User: What is the target, and where does the binder sit?

Expert: The target is a DUF1905 domain-containing protein from Sulfolobaceae, possibly just one domain of it. The binder, a nanobody, sits across helices and strands that mix hydrophobic and polar side chains. All structures and binding effects described here are computed predictions, not laboratory measurements.

User: Here is the target: MGLIEDLQRRIIIPEVKITKYSNGTFWIFIPERFKELIPKVAIAKLYIVNDKEEYLEVGEVHIVKANNKNKAVRLPKRLAYKWEELYSKKIQLILVLEKSF

And the starting nanobody: EVQLQASGGGFVQPGGSLRLSCAASGSGFRINTIGWFRQAPGKEREFVSAIGGLPDYKSYYADSVKGRFTISRDNSKNTVYLQMNSLRAEDTATYYCAPIPYGLRLDEYDYWGQGTQVTVSS

Predicted starting complex, target first:
Amino acid sequence: MGLIEDLQRRIIIPEVKITKYSNGTFWIFIPERFKELIPKVAIAKLYIVNDKEEYLEVGEVHIVKANNKNKAVRLPKRLAYKWEELYSKKIQLILVLEKSF
Amino acid sequence: EVQLQASGGGFVQPGGSLRLSCAASGSGFRINTIGWFRQAPGKEREFVSAIGGLPDYKSYYADSVKGRFTISRDNSKNTVYLQMNSLRAEDTATYYCAPIPYGLRLDEYDYWGQGTQVTVSS
Repeated sequence: MGLIEDLQRRIIIPEVKITKYSNGTFWIFIPERFKELIPKVAIAKLYIVNDKEEYLEVGEVHIVKANNKNKAVRLPKRLAYKWEELYSKKIQLILVLEKSF
Repeated sequence: EVQLQASGGGFVQPGGSLRLSCAASGSGFRINTIGWFRQAPGKEREFVSAIGGLPDYKSYYADSVKGRFTISRDNSKNTVYLQMNSLRAEDTATYYCAPIPYGLRLDEYDYWGQGTQVTVSS
């Protein structure tokens, strides 16, 4: 018990980049091919993994609809210094779904 | 992509112990869930144990092996281990290790590679 449920809640997105906007916010847009794995609106624990497989525990994030094709996560402002460092680099995501709406 | 090689099988008497190794090469070892499966002659392949990747490395066991088998991983050696204690005749099988990708049904997984034989007999 537990493995199947955990596999259904744990989503690995192997290649994304952080998008920086001029208003100082940072976002990750989830590729369309993963759209069907995620409920319309969800709460998840987010982990970001670099190319050395070192990871950052980001904590609780909200997965929201960005447009008809994509979902997105707004990254917390409290870690903006880290997003400035990671911005434009290829990263991996681990999303552990906690709740959906 | 991660490539996996199982080893460490052998012959053992009932009640004995063996430790299987699943050595990884390539990339993605730490993020992948790695599972052990076994198949006895004339039977379907069955799940034995798994250990998750980042972030928590959670362990999972089939009911038939809980309390007797322990899965672990050594990220510095890119290796997953299956410690098998209190072995029984019904544990006799070829053991395989494989990555468990998200969303893939286990009955559709078709590339198992070489396994390692475990034989438990008096």

What does Pro55Phe do?

Expert: Numbering is sequential along each chain, not by an antibody scheme. The binder's Pro55, in the CDR2 loop, rests against target Tyr47. The variant is predicted to bind worse, so the starting design remains the incumbent, the best so far. No reliable pose emerges, leaving the cause unclear.

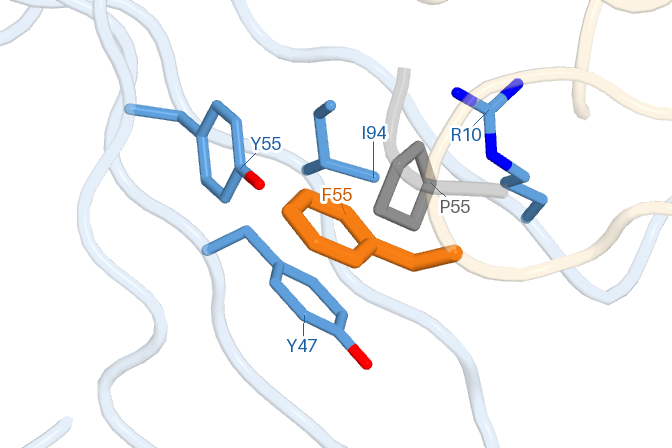
Pro55Phe, with the old side chain gray, the new one orange, and target Arg10, Tyr47, Tyr55 and Ile94 blue. Dashes in these pictures mark polar contacts in a single prediction; some don't hold up in repeat predictions, and the text doesn't count them.

User: What about Pro101Arg with Tyr102Arg?

Expert: In CDR3, Pro101 has no steady partner, while Tyr102 touches target Leu7, Gln8, Arg10, Ile11 and Leu37 and hydrogen-bonds to the Gln8 backbone. Predicted affinity increases, and both swaps are kept. Arg101 lies against target Ile12, and Arg102 against target Leu37. Arginine's long hydrocarbon stem may suit these hydrophobic spots, though this variant cannot separate the two swaps.

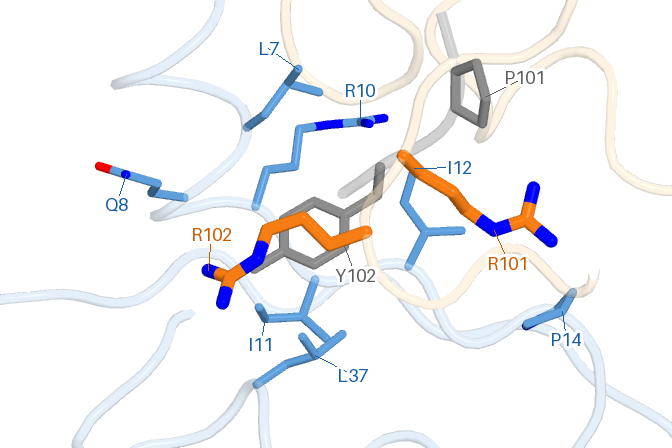
Pro101Arg and Tyr102Arg near target Leu7, Gln8, Arg10, Ile12 and Leu37.

User: And Gly28Leu with Arg105Asn?

Expert: Gly28 in CDR1 hydrogen-bonds through its backbone to target Glu53; Arg105 in CDR3 has no lasting contact. Computed binding is about the same, so the incumbent stays. Leu28 retains the bond, which needs no particular side chain, and Asn105 finds no partner.

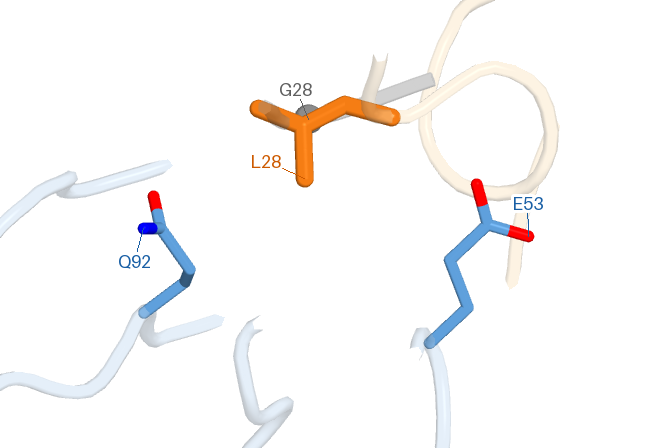
Gly28Leu beside target Glu53 and Gln92.

User: How do Gly53Asn and Gly103Pro fare?

Expert: Gly53 in CDR2 grazes target Arg10, and Gly103 in CDR3 grazes target Phe34 and Leu37. The pair is predicted to destabilize the complex and is dropped. Asn53 hydrogen-bonds to target Arg10, but binder Ile31 loses its backbone bond to that residue, and Pro103 makes no steady contact. The exchange of bonds may be unfavorable, or either loop may miss glycine's flexibility.

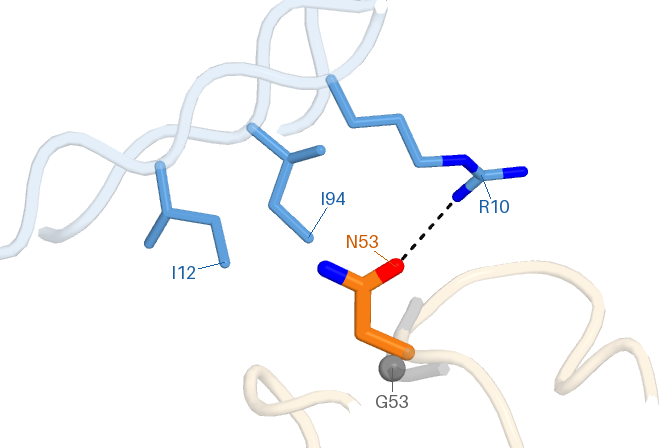
Gly53Asn with target Arg10, Ile12 and Ile94.

User: What about Gly103Met alone?

Expert: Replacing that glycine, with its faint touch on target Phe34 and Leu37, leaves predicted affinity essentially unchanged. Methionine finds no steady hold on the target and is not kept.

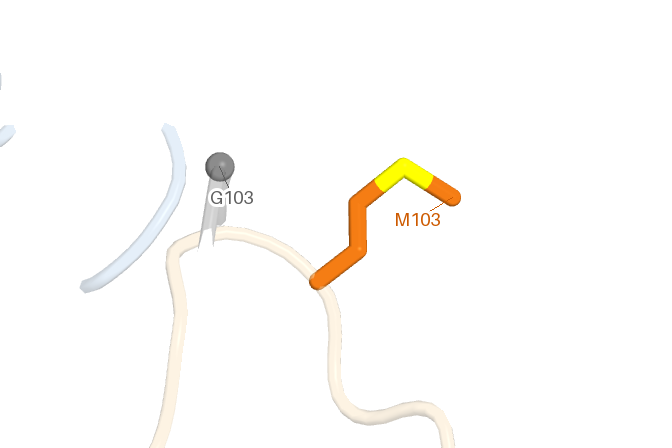
Gly103Met, with the old binder laid onto the new pose.

User: And Ser27Asn with Arg105Leu?

Expert: Ser27 in CDR1 only brushes target Glu53, and Arg105 has no regular partner. Computed binding holds level, and the incumbent stands. Neither new side chain engages the target, which probably explains the indifference.

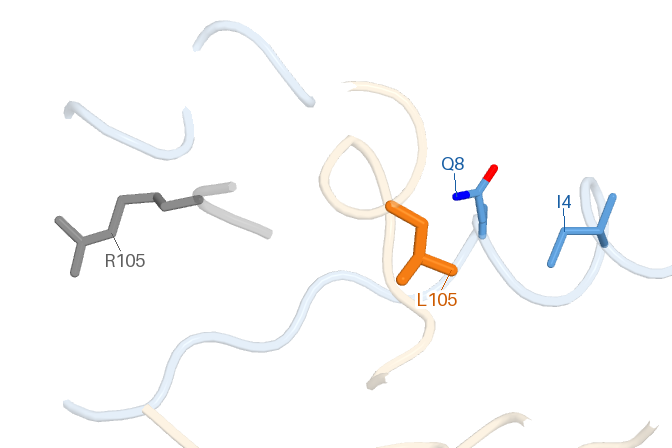
Arg105Leu near target Ile4 and Gln8, with the old binder overlaid on the new pose.

User: What happens with Leu54Ile and Lys58Arg?

Expert: In CDR2, Leu54 contacts target Tyr55 and Ile94, and its backbone bonds to target Arg10. Lys58 forms a salt bridge with target Asp6 and a hydrogen bond to the target's Met1 backbone. This variant is predicted to bind better and becomes the incumbent. Ile54 keeps leucine's contacts and adds target Val49 and Glu53, while Arg58 has no steady partner. A snugger fit of the beta-branched isoleucine may outweigh the lost salt bridge, but neither swap is tested alone.

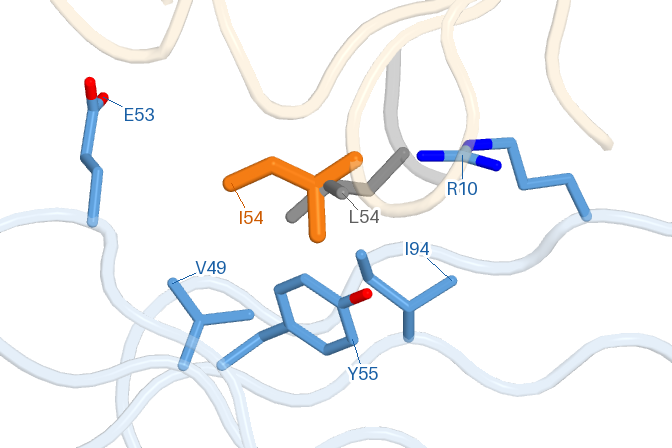
Leu54Ile among target Arg10, Val49, Glu53, Tyr55 and Ile94.

User: What does the reversal Arg101Pro do?

Expert: In the incumbent, Arg101 lightly touches target Gln8, Arg10 and Ile12. Computed binding goes down, so arginine stays. Proline makes no steady contact, and among several changes elsewhere, binder Arg30 trades its salt bridge with target Glu53 for a backbone hydrogen bond. Arg101 thus seems useful in itself, perhaps by influencing how the nanobody sits.

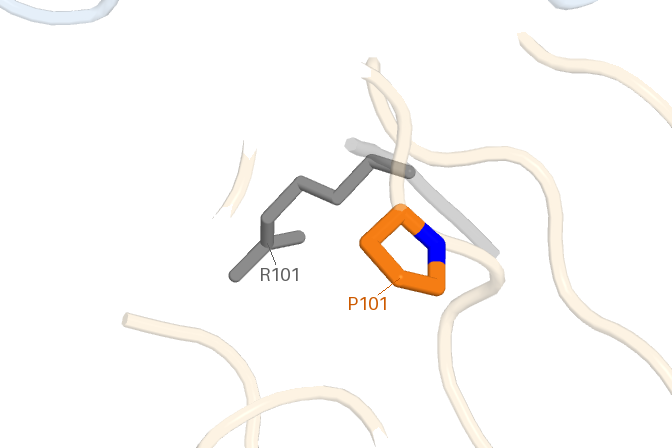
Arg101Pro, with the old binder superimposed on the new pose.

User: And Asn32Tyr?

Expert: Asn32 in CDR1 just reaches target Ile12. The swap is predicted to stabilize the complex and is carried forward. Tyr32 settles against Ile12, while binder Ile31 gains contact with target Gln92 and framework Phe47 with target Ile4. The ring probably covers the hydrophobic isoleucine better than a small amide can.

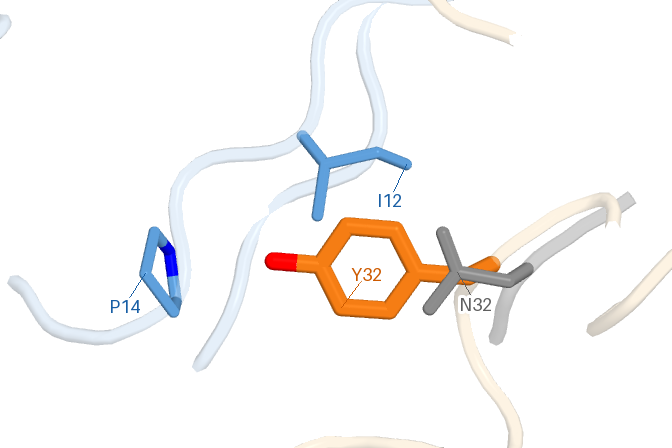
Asn32Tyr beside target Ile12 and Pro14.

User: How about Arg30Tyr?

Expert: Arg30 in CDR1 lies along target Glu53 and forms a salt bridge with it. Predicted affinity decreases sharply, and the incumbent stays. Tyr30 touches target Val49 and Glu53 and hydrogen-bonds to the target's Asn50 backbone, but these contacts apparently cannot replace the charge pairing.

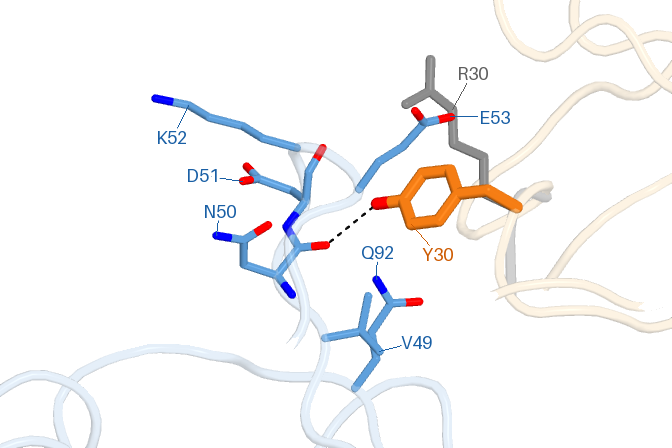
Arg30Tyr with target Val49, Asn50 and Glu53.

User: What does Gly103Ser do?

Expert: Gly103 now skims target Gln8 and Leu37. The variant is predicted to bind far worse and is discarded. Serine only brushes target Leu7, yet the pose shifts. Binder Arg58 gains a salt bridge to target Asp6, while binder Arg30 loses its own and binder Ile31 and Phe47 lose some packing. Since the larger methionine is tolerated in an earlier incumbent, simple crowding is doubtful, and the local contacts do not explain the shift.

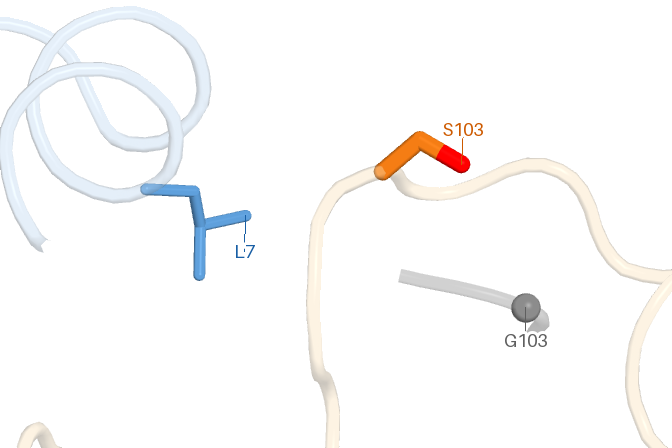
Gly103Ser near target Leu7, with the old binder laid onto the new pose.

User: And Ile31Leu with Tyr32Thr?

Expert: Ile31 in CDR1 contacts target Ile12, Val49, Gln92 and Ile94, with a backbone bond to target Arg10; Tyr32 covers target Ile12. Predicted affinity hardly moves, so neither swap is kept. Both replacements preserve those contacts, although binder Arg101 slips off Ile12. Leucine resembles isoleucine, and threonine's methyl group may stand in for the ring.

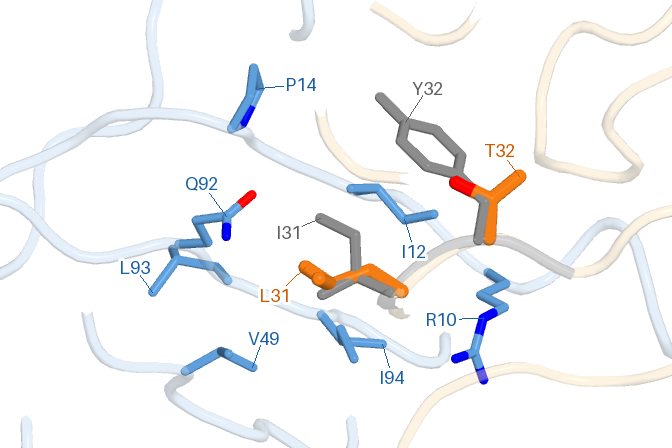
Ile31Leu and Tyr32Thr among target Arg10, Ile12, Val49, Gln92 and Ile94.

User: What about Ser27Lys?

Expert: Ser27 has no steady contact in this incumbent. Computed binding stays about the same, and serine remains. Lysine is equally unengaged, suggesting again that this position is peripheral.

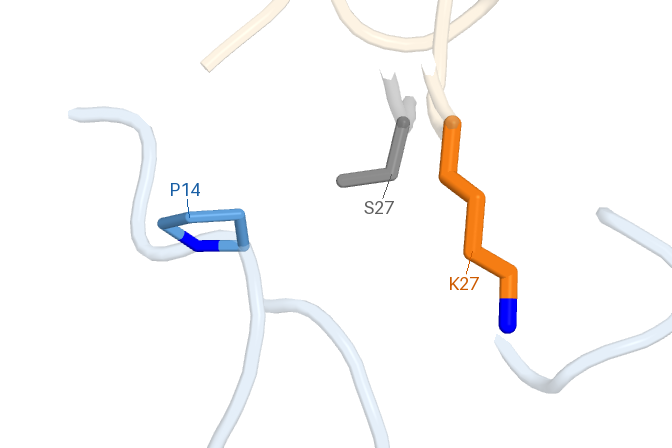
Ser27Lys with target Pro14.

User: How does Tyr32Gln fare?

Expert: Tyr32 rests on target Ile12. The swap is predicted to impair binding greatly, so tyrosine stays. Glutamine scarcely reaches Ile12, and binder Arg101 loses its contact there too. Tyrosine and threonine both pack from this position while asparagine and glutamine hardly do, which suggests a need for nonpolar surface.

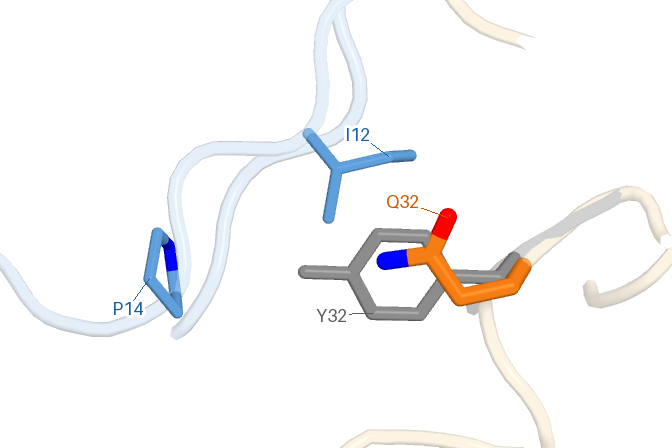
Tyr32Gln beside target Ile12 and Pro14.

User: And Ile100Arg?

Expert: Ile100 in CDR3 sits against target Leu7, on a helix. Computed binding goes down steeply, and the swap is dropped. Arg100 still touches Leu7 and hydrogen-bonds to the backbones of target Leu7 and Arg10, but the pose moves. Binder Arg102 loses a backbone bond with target Gln8, and binder Phe47 and Arg101 lose packing contacts. Fitting a long, charged side chain into this hydrophobic spot probably displaces its neighbors.

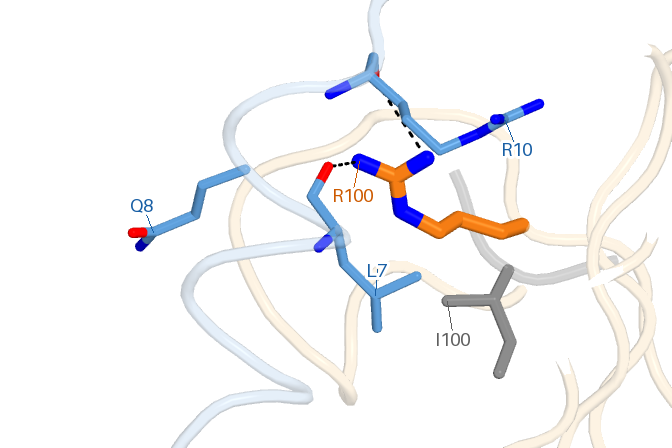
Ile100Arg near target Leu7, Gln8 and Arg10, with the old binder overlaid on the new pose.

User: What does Ile31Asn do?

Expert: Ile31 lies among target Ile12, Val49, Gln92 and Ile94, its backbone bonded to target Arg10. The swap is predicted to improve binding and joins the incumbent. Asn31 gives up Val49 but keeps Ile12, Ile94 and the backbone bond, and it hydrogen-bonds to Gln92. Its compact amide seems to satisfy a polar neighbor while preserving much of the packing.

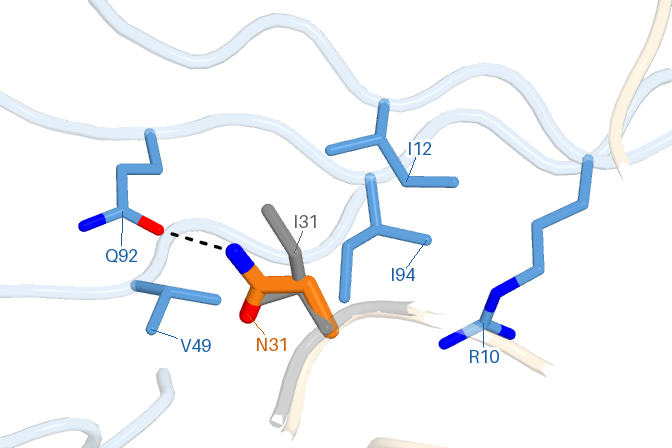
Ile31Asn among target Arg10, Ile12, Val49, Gln92 and Ile94.

User: How about Arg30Phe with Asn31Gly?

Expert: Arg30 pairs with target Glu53, while Asn31 bonds to target Gln92 and Arg10 and touches target Ile12 and Ile94. Together the swaps are predicted to destabilize the complex severely, and neither is kept. Phe30 touches Glu53 without a salt bridge, and Gly31 retains only the backbone bond. Either loss could be responsible, and new contacts elsewhere apparently do not compensate.

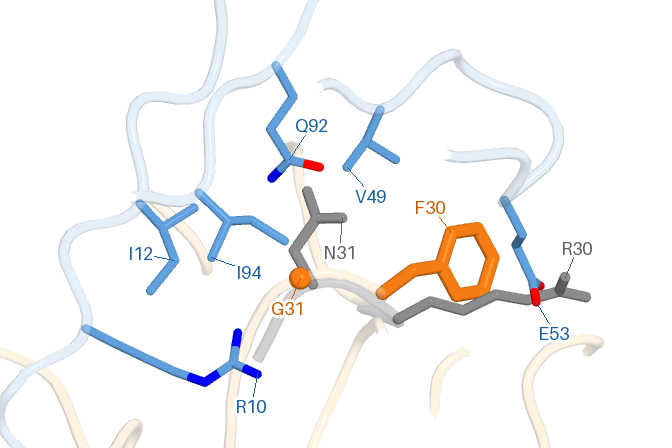
Arg30Phe and Asn31Gly with target Arg10, Ile12, Glu53, Gln92 and Ile94.

User: And Asn31Tyr with Arg101Glu?

Expert: Asn31 has those same contacts, including its bond to target Gln92, and Arg101 leans on target Ile12. The variant is predicted to bind much worse, so the incumbent stands. Tyr31 loses Gln92 and Ile12 but reaches target Val49, Tyr55 and the Glu53 backbone, and Glu101 forms a salt bridge with target Arg10. The pose shifts, costing binder Phe47, Ile54 and Pro55 some packing. The bulky ring, the reversed charge or both may pull the nanobody out of place.

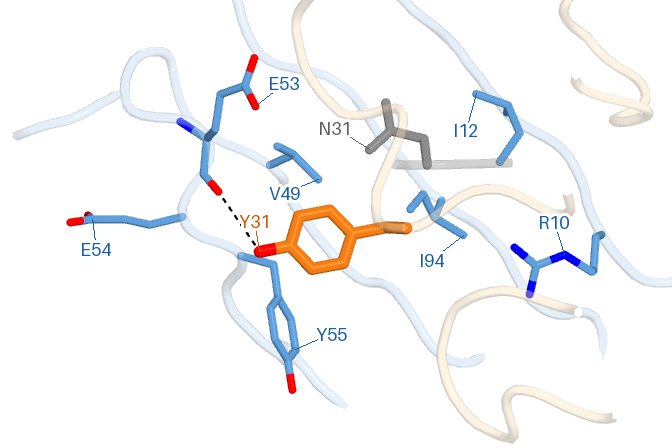
Asn31Tyr among target Arg10, Ile12, Val49, Glu53, Tyr55 and Ile94.

User: Which design is best overall?

Expert: The one carrying Ile31Asn, Asn32Tyr, Leu54Ile, Lys58Arg, Pro101Arg and Tyr102Arg. It is predicted to bind far better than the start, with a confidently modelled interface.

Its sequence is: EVQLQASGGGFVQPGGSLRLSCAASGSGFRNYTIGWFRQAPGKEREFVSAIGGIPDYRSYYADSVKGRFTISRDNSKNTVYLQMNSLRAEDTATYYCAPIRRGLRLDEYDYWGQGTQVTVSS

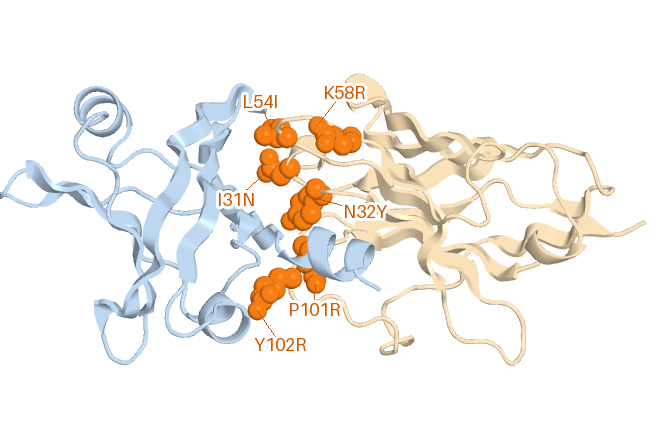
The whole final complex, with the target pale blue, the binder pale orange and side chains that differ from the start as orange spheres.

User: What does this target want from a binder?

Expert: In CDR1, the predictions favor a positive Arg30 facing target Glu53, a compact Asn31 bonding to target Gln92, and nonpolar surface at position 32 over target Ile12. In CDR2, they favor hydrophobic Ile54 and Pro55 against the patch of target Tyr47, Val49, Tyr55 and Ile94. The backbones of binder residues 31 and 54 both hold target Arg10.

In CDR3, they favor hydrophobic Ile100 on target Leu7 and the long Arg101 on target Ile12. Binder Arg102 lies against target Ile11, Leu37 and Leu97 and pairs backbone to backbone with target Gln8 and Arg10. The framework aromatics Phe47 and Tyr60 cover target Leu3, Ile4 and Leu7.

Binder positions 27, 28 and 105 seem indifferent to the swaps tried. The predictions argue against aromatics at binder positions 30 and 55, glutamine at 32, arginine at 100, proline at 101 and serine at 103. They also disfavor variants that gain a hydrogen bond or salt bridge while shifting the pose and loosening the packing elsewhere.